The target is a DUF86 domain-containing protein from Gammaproteobacteria.

Target sequence: MTDTGITLYLSEVTRHIDEYIHELDELSQIDSLNSRDYRAAERLLQLMTEVCIGLSKHWLKQHKSSTSSNAYQTFSELTNLGFLSEAELLSWRKIIGLRNALVHDYLNIDQSIVKTVIKKQHYITMHVFSIKAITELKKDS

Starting nanobody, numbered sequentially along the chain: QVQLQESGGGLVQPGGSLRLSCAASGSISSLDAVGWYRQPPGKQREWVATIIKDGKTIYADSVKGRFAISRDNAKNTVYLQMNDLKPEDTAVYYCNAILGGTQSWGQGTQVTVSS

Predicted structure:
């Protein structure tokens, strides 16, 4: 990706992250989520996870010539390089697991898991990761 | 479980400055990230600034150049220096800490920018 390409990508991703976090925060303030709220939450969590996965692949590419075969392996390799702690990697295993369920097993999504992520604001971990990744990518662009 | 306590809020005129403090009950140097968030009246909480474990700082566009986040590991405190304050900076400011995917929030401190 060229310097202009990475700069444009990071600008667009930052705008999307800001929108997703804002909407997730709105949902976290709702006392009792209805079915529309759950569908919105699921989509936003999926989108936020996909953004983080994309950032992780760009980040890893700056430090290795080969791309990883799956999302979890990309985060594992960032951990091996010292960019993430083992505790952070364990959190990402759960986050990616939820994304896989949202994408591949939509009818069997346990809404209690989605409710917990929203009400406990566990999505902030995704925001912090995105900030770290964007900072590293800007440093080298 | 890290406990966080914000302080330093208050009433200030437009163009003024305030420094917020976030004191942690545990070692702040072990935290993966510490961030400031704010909730303006009648609006959603929004991200303001973050300092990560290696000391790098990142800011929301709305505060770049006016706010500075910093950390004093010896005092277990993260600061938010707020300069050139504007009425739209009026909000309850919250400190958030991340350790191993687990987050902790403070109780918030009110900042009011009014003439």
């Amino acid at each position: 990706m060229t310097d202009t390409g990475i700069t444009l990508y990071l600008s667009e991703v930052t705008r999307h992250i800001d929108e997703y976090i804002h909407e997730l925060d709105e949902l976290s303030q709702i006392d009792s989520l209805n079915s529309r709220d759950y569908r919105a939450a699921e989509r936003l969590l999926q989108l936020m996870t996909e953004v983080c996965i994309g950032l992780s692949k760009h980040w890893l590419k700056q430090h290795k010539s080969s791309t990883s075969s799956n999302a979890y392996q990309t985060f594992s390799e960032l951990t091996n390089l010292g960019f993430l702690s083992e505790a952070e990697l364990l959190s990402w295993r759960k986050i990616i697991g939820l994304r896989n369920a949202l994408v591949h097993d939509y009818l069997n999504i346990d809404q209690s898991i989605v409710k917990t992520v929203i009400k406990k604001q566990h999505y902030i971990t995704m925001h912090v990761f995105s900030i770290k990744a964007i900072t590293e990518l800007k440093k080298d662009s | 479980q890290v406990q966080l306590q914000e302080s330093g809020g208050g009433l200030v005129q437009p163009g003024g400055s305030l420094r917020l403090s976030c004191a942690a009950s545990g070692s702040i140097s072990s935290l993966d990230a510490v961030g400031w968030y704010r909730q303006p009246p009648g609006k959603q909480r929004e991200w303001v600034a973050t300092i990560i474990k290696d000391g790098k700082t990142i800011y929301a566009d709305s505060v770049k150049g006016r706010f500075a986040i910093s950390r004093d590991n010896a005092k277990n405190t993260v600061y938010l220096q707020m300069n050139d304050l504007k009425p739209e900076d009026t909000a309850v400011y919250y400190c958030n800490a991340i350790l191993g995917g687990t987050q902790s929030w403070g109780q918030g401190t009110q900042v009011t920018v009014s003439s």

All structures and effects of swaps described here are computed predictions, not measurements.

## Variant 1

Problem: Does Gly100→His/Gln103→His help or harm the starting nanobody's predicted binding?

Solution: It harms it. In this parent's CDR3, the Gly100 backbone hydrogen-bonds to target Ser91, and Gln103 to the backbone of target Lys120 and Gln121. The variant has no reliable pose. The rings may disturb these bonds, but neither swap can be blamed alone.

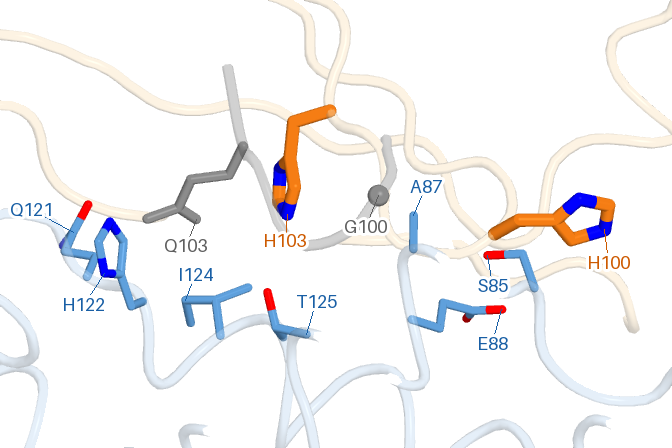
Gly100→His/Gln103→His near target Glu88, Gln121 and Ile124, with old side chains gray, new ones orange and target residues blue. The close-ups each come from a single predicted structure, whose polar contacts are dashed; a bond that most other predictions lack is treated as absent in the text.

## Variant 2

Problem: Is Thr50→Lys bad news for binding?

Solution: Yes, predicted binding suffers. Thr50 in CDR2 only grazes target Ile131, and with lysine the binder's placement becomes uncertain. A long, charged side chain probably fits poorly beside that hydrophobic residue.

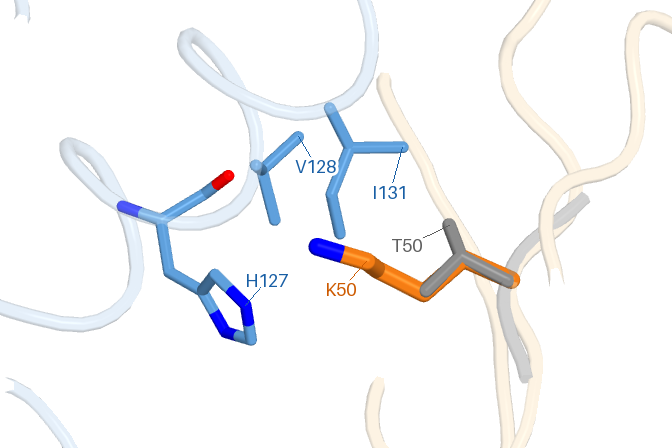
Thr50→Lys, laid onto the parent's pose, near target His127, Val128 and Ile131.

## Variant 3

Problem: Assume Asp32→Gly is introduced. Is binding predicted to drop?

Solution: Yes, it is. Asp32 in CDR1 rests against target Glu88 despite their shared negative charge, yet removing its side chain leaves no dependable pose. Lost packing or a looser loop may outweigh any relief from repulsion.

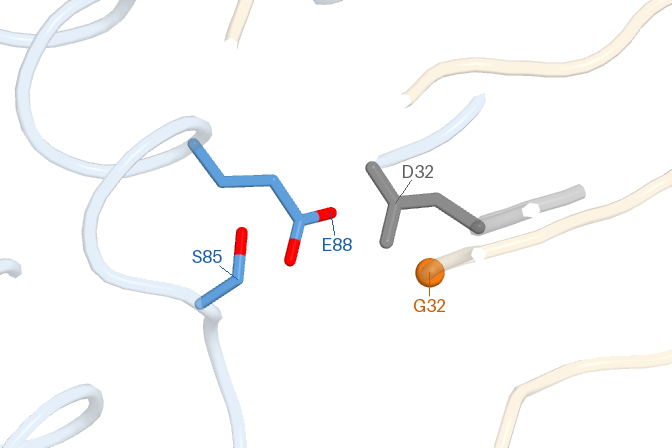
Asp32→Gly beside target Ser85 and Glu88.

## Variant 4

Problem: Does Ala33→Val/Gln103→Glu help or harm?

Solution: It harms predicted binding. Ala33 in CDR1 sits against target Val128, while binder Gln103 bonds to the target's backbone. The variant cannot be placed with confidence. Valine may crowd its site, or glutamate may fail because it lacks glutamine's hydrogen-bond donor.

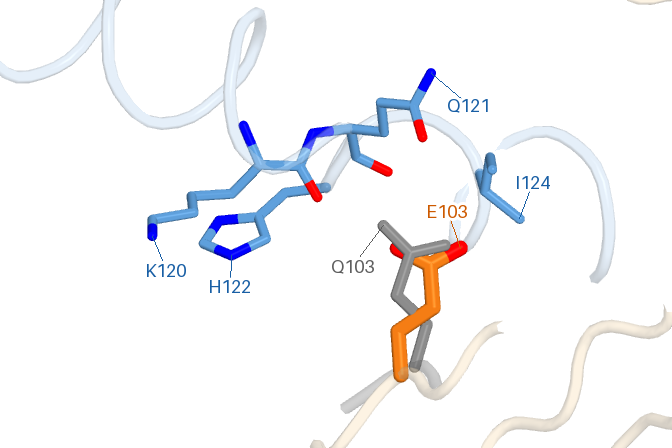
Gln103→Glu, laid onto the parent's pose, near target Lys120, Gln121 and Ile124.

## Variant 5

Problem: Does Asp32→Tyr/Gln103→Ile spell trouble for binding?

Solution: Yes, modelled binding weakens. Tyrosine removes the charge facing target Glu88, but isoleucine cannot make glutamine's side-chain bonds to target Lys120 and Gln121. No trustworthy pose emerges, so the cause stays open.

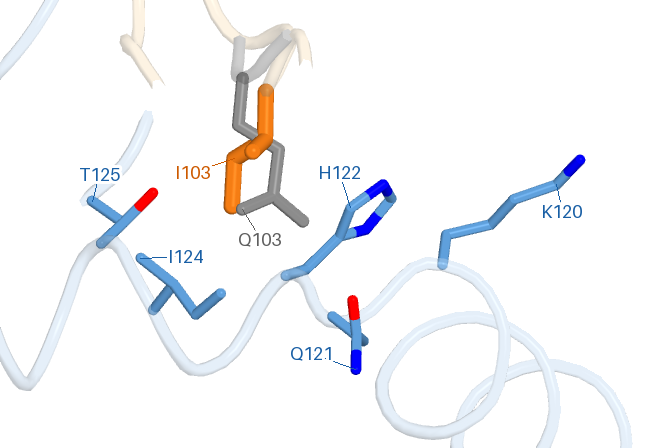
Gln103→Ile, laid onto the parent's pose, near target Lys120, Gln121 and Ile124.

## Variant 6

Problem: Suppose Asp32→Leu/Ile98→Val is made. Is binding expected to fall?

Solution: Yes, it is expected to fall. Binder Asp32 leans on target Glu88, and Ile98 in CDR3 on target Val128. The new pose is uncertain, though leucine may suit its charged neighbour poorly and valine may be too short. The starting design remains the parent.

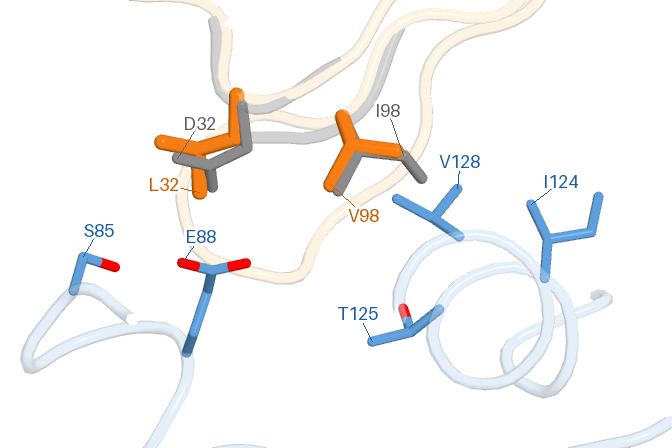
Asp32→Leu/Ile98→Val, laid onto the parent's pose, near target Glu88, Ile124 and Val128.

## Variant 7

Problem: Does Lys56→Ser/Ile58→Lys help or harm?

Solution: It helps predicted binding greatly. In CDR2, Ser56 keeps the contact with target Thr135 while removing a positive charge near target Lys139. Lys58 still lies against target Ile131, as isoleucine does, and adds a salt bridge to target Asp18. Better charge matching at either or both sites plausibly outweighs the loss of a backbone hydrogen bond from binder Gly101 to target Thr125. This variant becomes the parent.

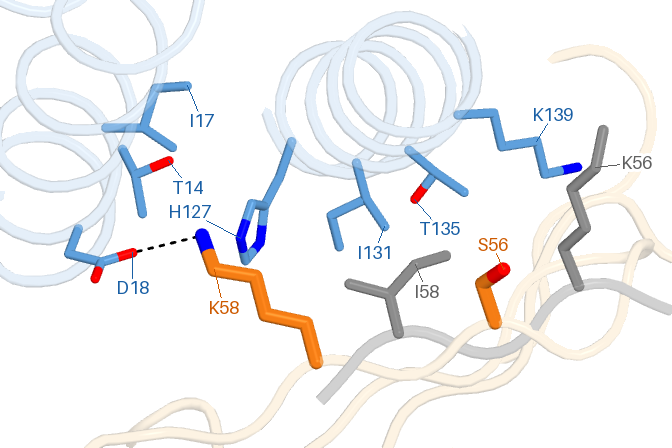
Lys56→Ser/Ile58→Lys near target Asp18, Ile131, Thr135 and Lys139.

## Variant 8

Problem: Is Ser56→Pro/Lys58→Asn bad news for binding?

Solution: Yes, predicted binding suffers badly. The two positions still touch target Thr135 and Ile131, but the short, neutral asparagine loses the salt bridge to target Asp18. Another, between binder Asp54 and target Lys139, also disappears. These losses probably matter, though proline may strain the loop too.

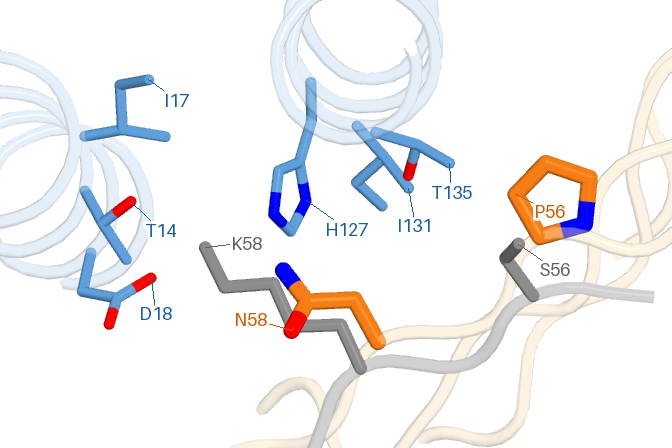
Ser56→Pro/Lys58→Asn near target Asp18, Ile131 and Thr135.

## Variant 9

Problem: Assume Ile52→Val/Gly100→Ser is introduced. Is binding predicted to drop?

Solution: No, it is predicted to rise. Val52 in CDR2 keeps isoleucine's contacts with target Ile131 and Lys132 and adds Val128. Binder position 100 only brushes the target before and after. Hydrogen bonds appear from binder Ser56 to target Thr135 and from the binder's Arg45 backbone to target Gln29, although some packing on target Ile124 and the salt bridge to target Lys139 are lost. The smaller valine may let CDR2 settle better, but its effect is not isolated. Both swaps carry forward.

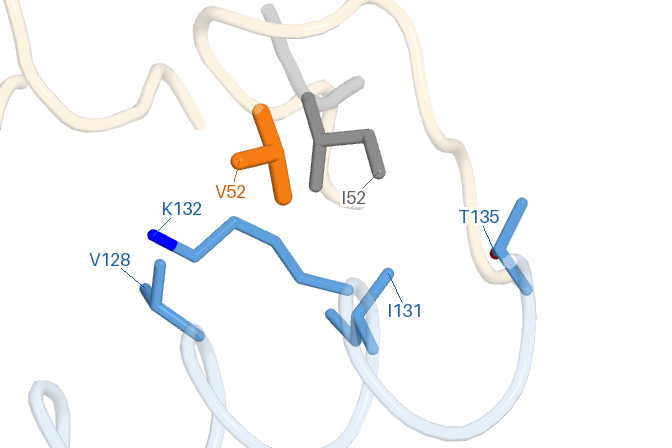
Ile52→Val among target Val128, Ile131 and Lys132.

## Variant 10

Problem: Does Ile98→Leu help or harm?

Solution: It helps predicted binding. The parent's Ile98 lies against target Ile124, whereas leucine meets target Val128. Binder Gln103 now packs against target Ile124, and binder Trp105 hydrogen-bonds to target Gln121. Size and hydrophobicity hardly change, so the gain likely comes from the different branching. This is the new parent.

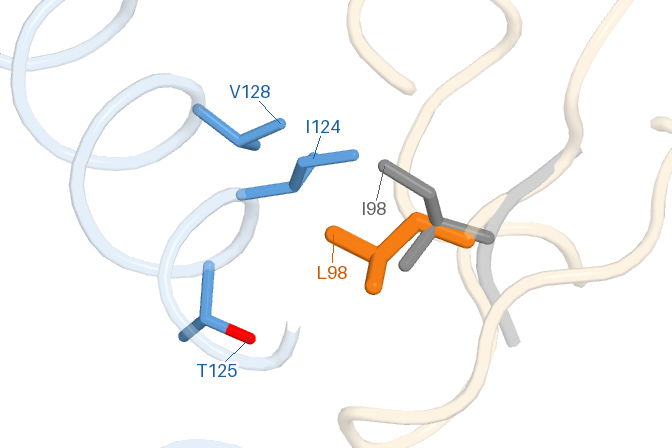
Ile98→Leu near target Ile124, Thr125 and Val128.

## Variant 11

Problem: Does Gly101→Val/Gln103→Trp spell trouble for binding?

Solution: Yes, modelled binding falls sharply. In the parent, Gly101 skims target Ser91, His122 and Thr125, and Gln103 rests on target Ile124. The variant finds no convincing pose, perhaps because CDR3 cannot accommodate the added hydrophobic bulk.

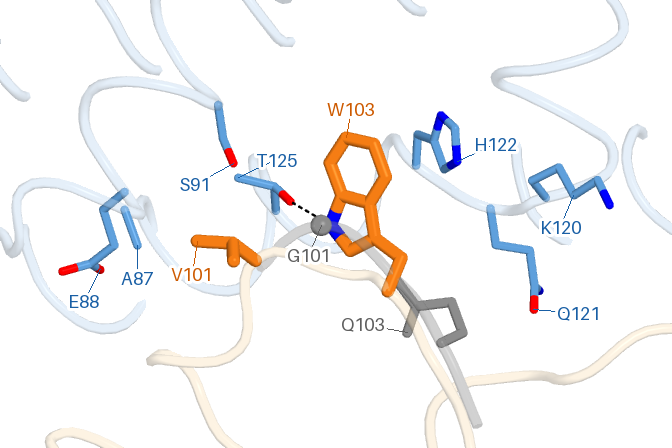
Gly101→Val/Gln103→Trp near target Ser91, Gln121, His122 and Thr125.

## Variant 12

Problem: Suppose Asp54→Tyr is made. Is binding expected to fall?

Solution: Yes, a steep fall is predicted. Asp54 in CDR2 touches target Lys132 and lies near the like-charged target Glu136. Tyrosine instead meets target Ile131, and the binder adopts a different pose. A small acid beside the lysine seems to suit this site better than a large ring.

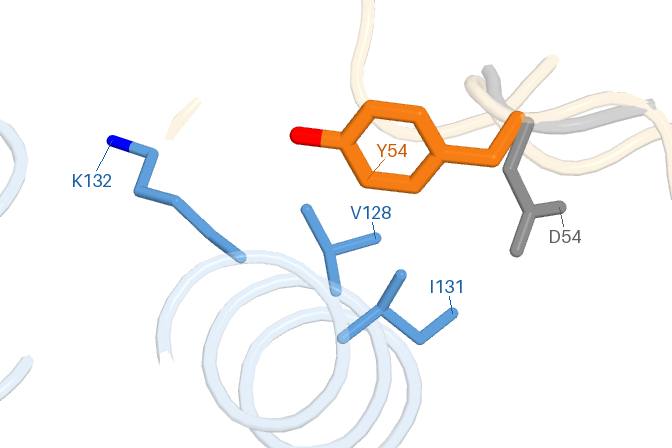
Asp54→Tyr near target Val128, Ile131 and Lys132, with the parent laid onto the new pose.

## Variant 13

Problem: Does Thr57→Val/Gly101→Arg help or harm?

Solution: Neither, really: predicted binding stays about level. Binder position 57 grazes target Ile131 either way. Where glycine makes little contact, Arg101 packs against target Ser91 and His122 and hydrogen-bonds to the latter, but it also approaches target Lys94. Repulsion may cancel the gains. The parent is kept.

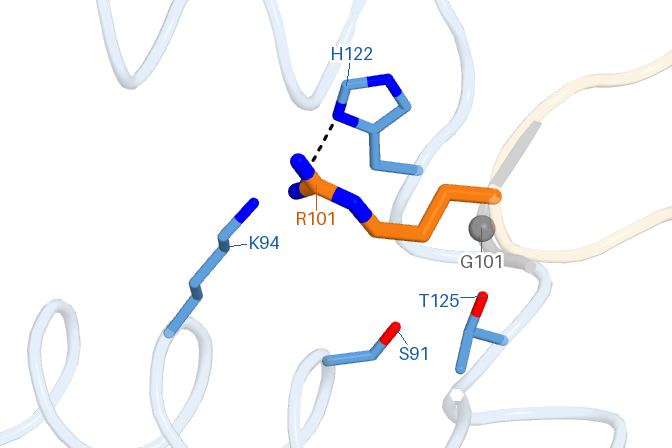
Gly101→Arg near target Ser91, Lys94 and His122.

## Variant 14

Problem: Is Ala33→Ile/Val52→Met bad news for binding?

Solution: Yes, predicted binding suffers greatly. Binder Ile33 keeps alanine's contact with target Val128 and adds Ile131, while binder Met52 trades target Val128 for Thr135. The pose shifts, and framework Gln44 and Arg45 lose their hydrogen bonds to target Glu26 and Gln29. The larger side chains may lever the binder out of place.

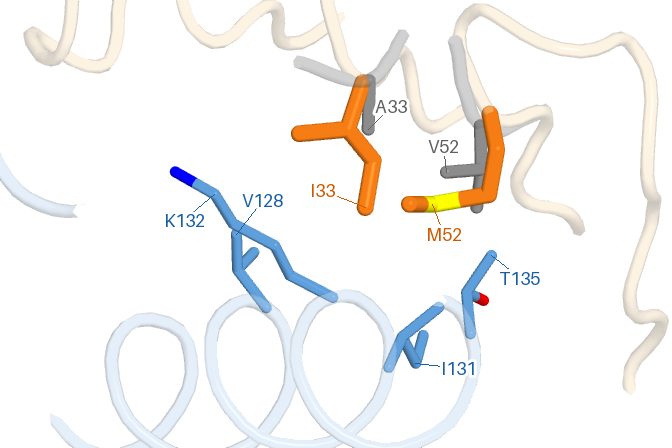
Ala33→Ile/Val52→Met near target Val128, Ile131 and Thr135, with the parent laid onto the new pose.

## Variant 15

Problem: Assume Val52→Met/Ser56→Thr is introduced. Is binding predicted to drop?

Solution: Yes, by a wide margin. Methionine touches the same target residues as valine, but threonine loses serine's hydrogen bond to target Thr135 and scarcely reaches it. The framework bonds to target Glu26 and Gln29 vanish again, although binder Arg45 gains one to target Gln121. Extra bulk at either position may unseat CDR2.

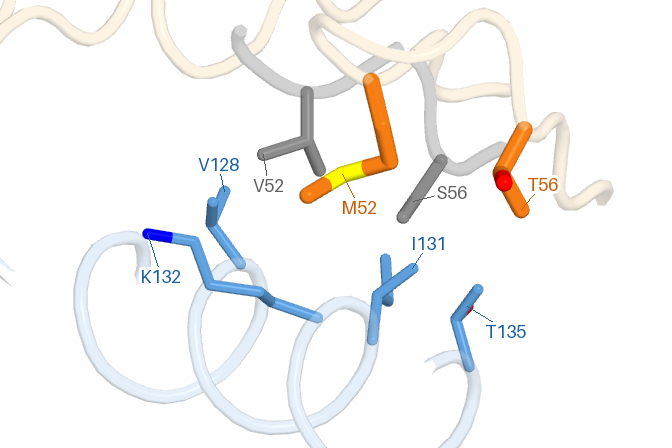
Val52→Met/Ser56→Thr near target Val128, Ile131, Lys132 and Thr135.

## Variant 16

Problem: Does Asp54→Gly/Ser56→Arg help or harm?

Solution: It harms predicted binding severely. Glycine gives up aspartate's contact with target Lys132. Arginine still touches target Thr135 but loses the hydrogen bond and puts positive charge near target Lys139. Binder Val52 also loses target Val128, and binder Lys58 its bond to target His127. A more positive loop probably suits these target lysines poorly. The parent stands.

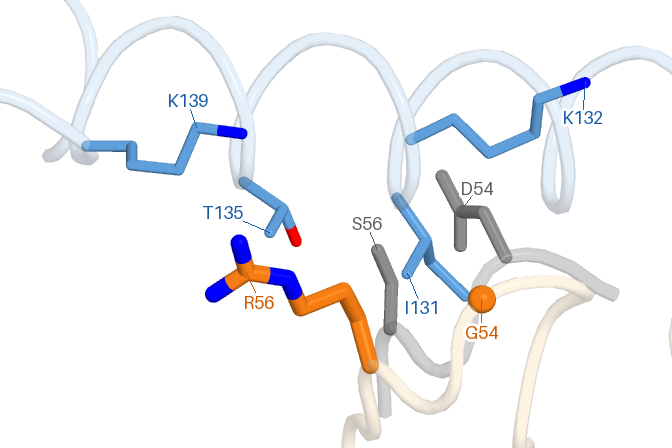
Asp54→Gly/Ser56→Arg near target Lys132, Thr135 and Lys139.

## What this target wants

The best design is variant 10, which carries Ile52→Val/Lys56→Ser/Ile58→Lys/Ile98→Leu/Gly100→Ser. It has a confidently modelled interface and is predicted to bind far better than the start.

Final sequence: QVQLQESGGGLVQPGGSLRLSCAASGSISSLDAVGWYRQPPGKQREWVATIVKDGSTKYADSVKGRFAISRDNAKNTVYLQMNDLKPEDTAVYYCNALLSGTQSWGQGTQVTVSS

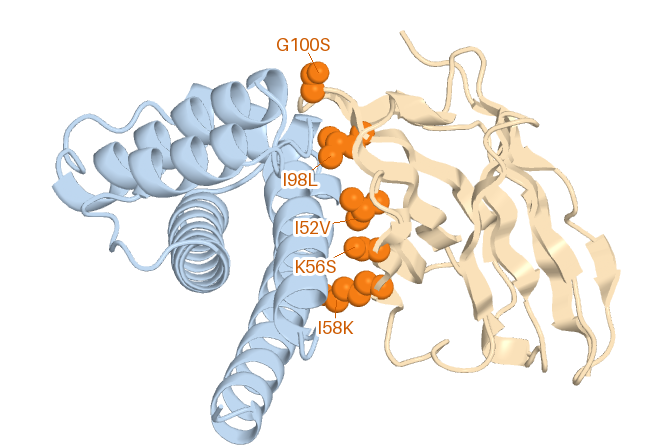
The final complex, with the target pale blue, the binder pale orange and side chains that differ from the start as orange spheres.

The predictions favor modestly sized side chains against the target's hydrophobic helix face around Val128 and Ile131: binder Ala33, Thr50, Val52 and Leu98. Around these, they favor binder Lys58, long and positive enough to pair with target Asp18, a small polar Ser56 bonding to target Thr135, and an acidic Asp54 beside target Lys132. Of the retained swaps, only Ile98→Leu is tested alone.

Binder Gln103 covers target Ile124, and the framework contributes too: Gln44, Arg45 and Trp105 hydrogen-bond to target Glu26, Gln29 and Gln121 respectively, while Trp47 rests on target His127.

The predictions argue against lysine at binder position 50, tyrosine at 54 and glycine at 32, despite the like charge facing Asp32. On the weaker evidence of paired swaps, they also discourage more bulk at 33 or 52, positive charge at 56, and replacing Lys58 or Gln103.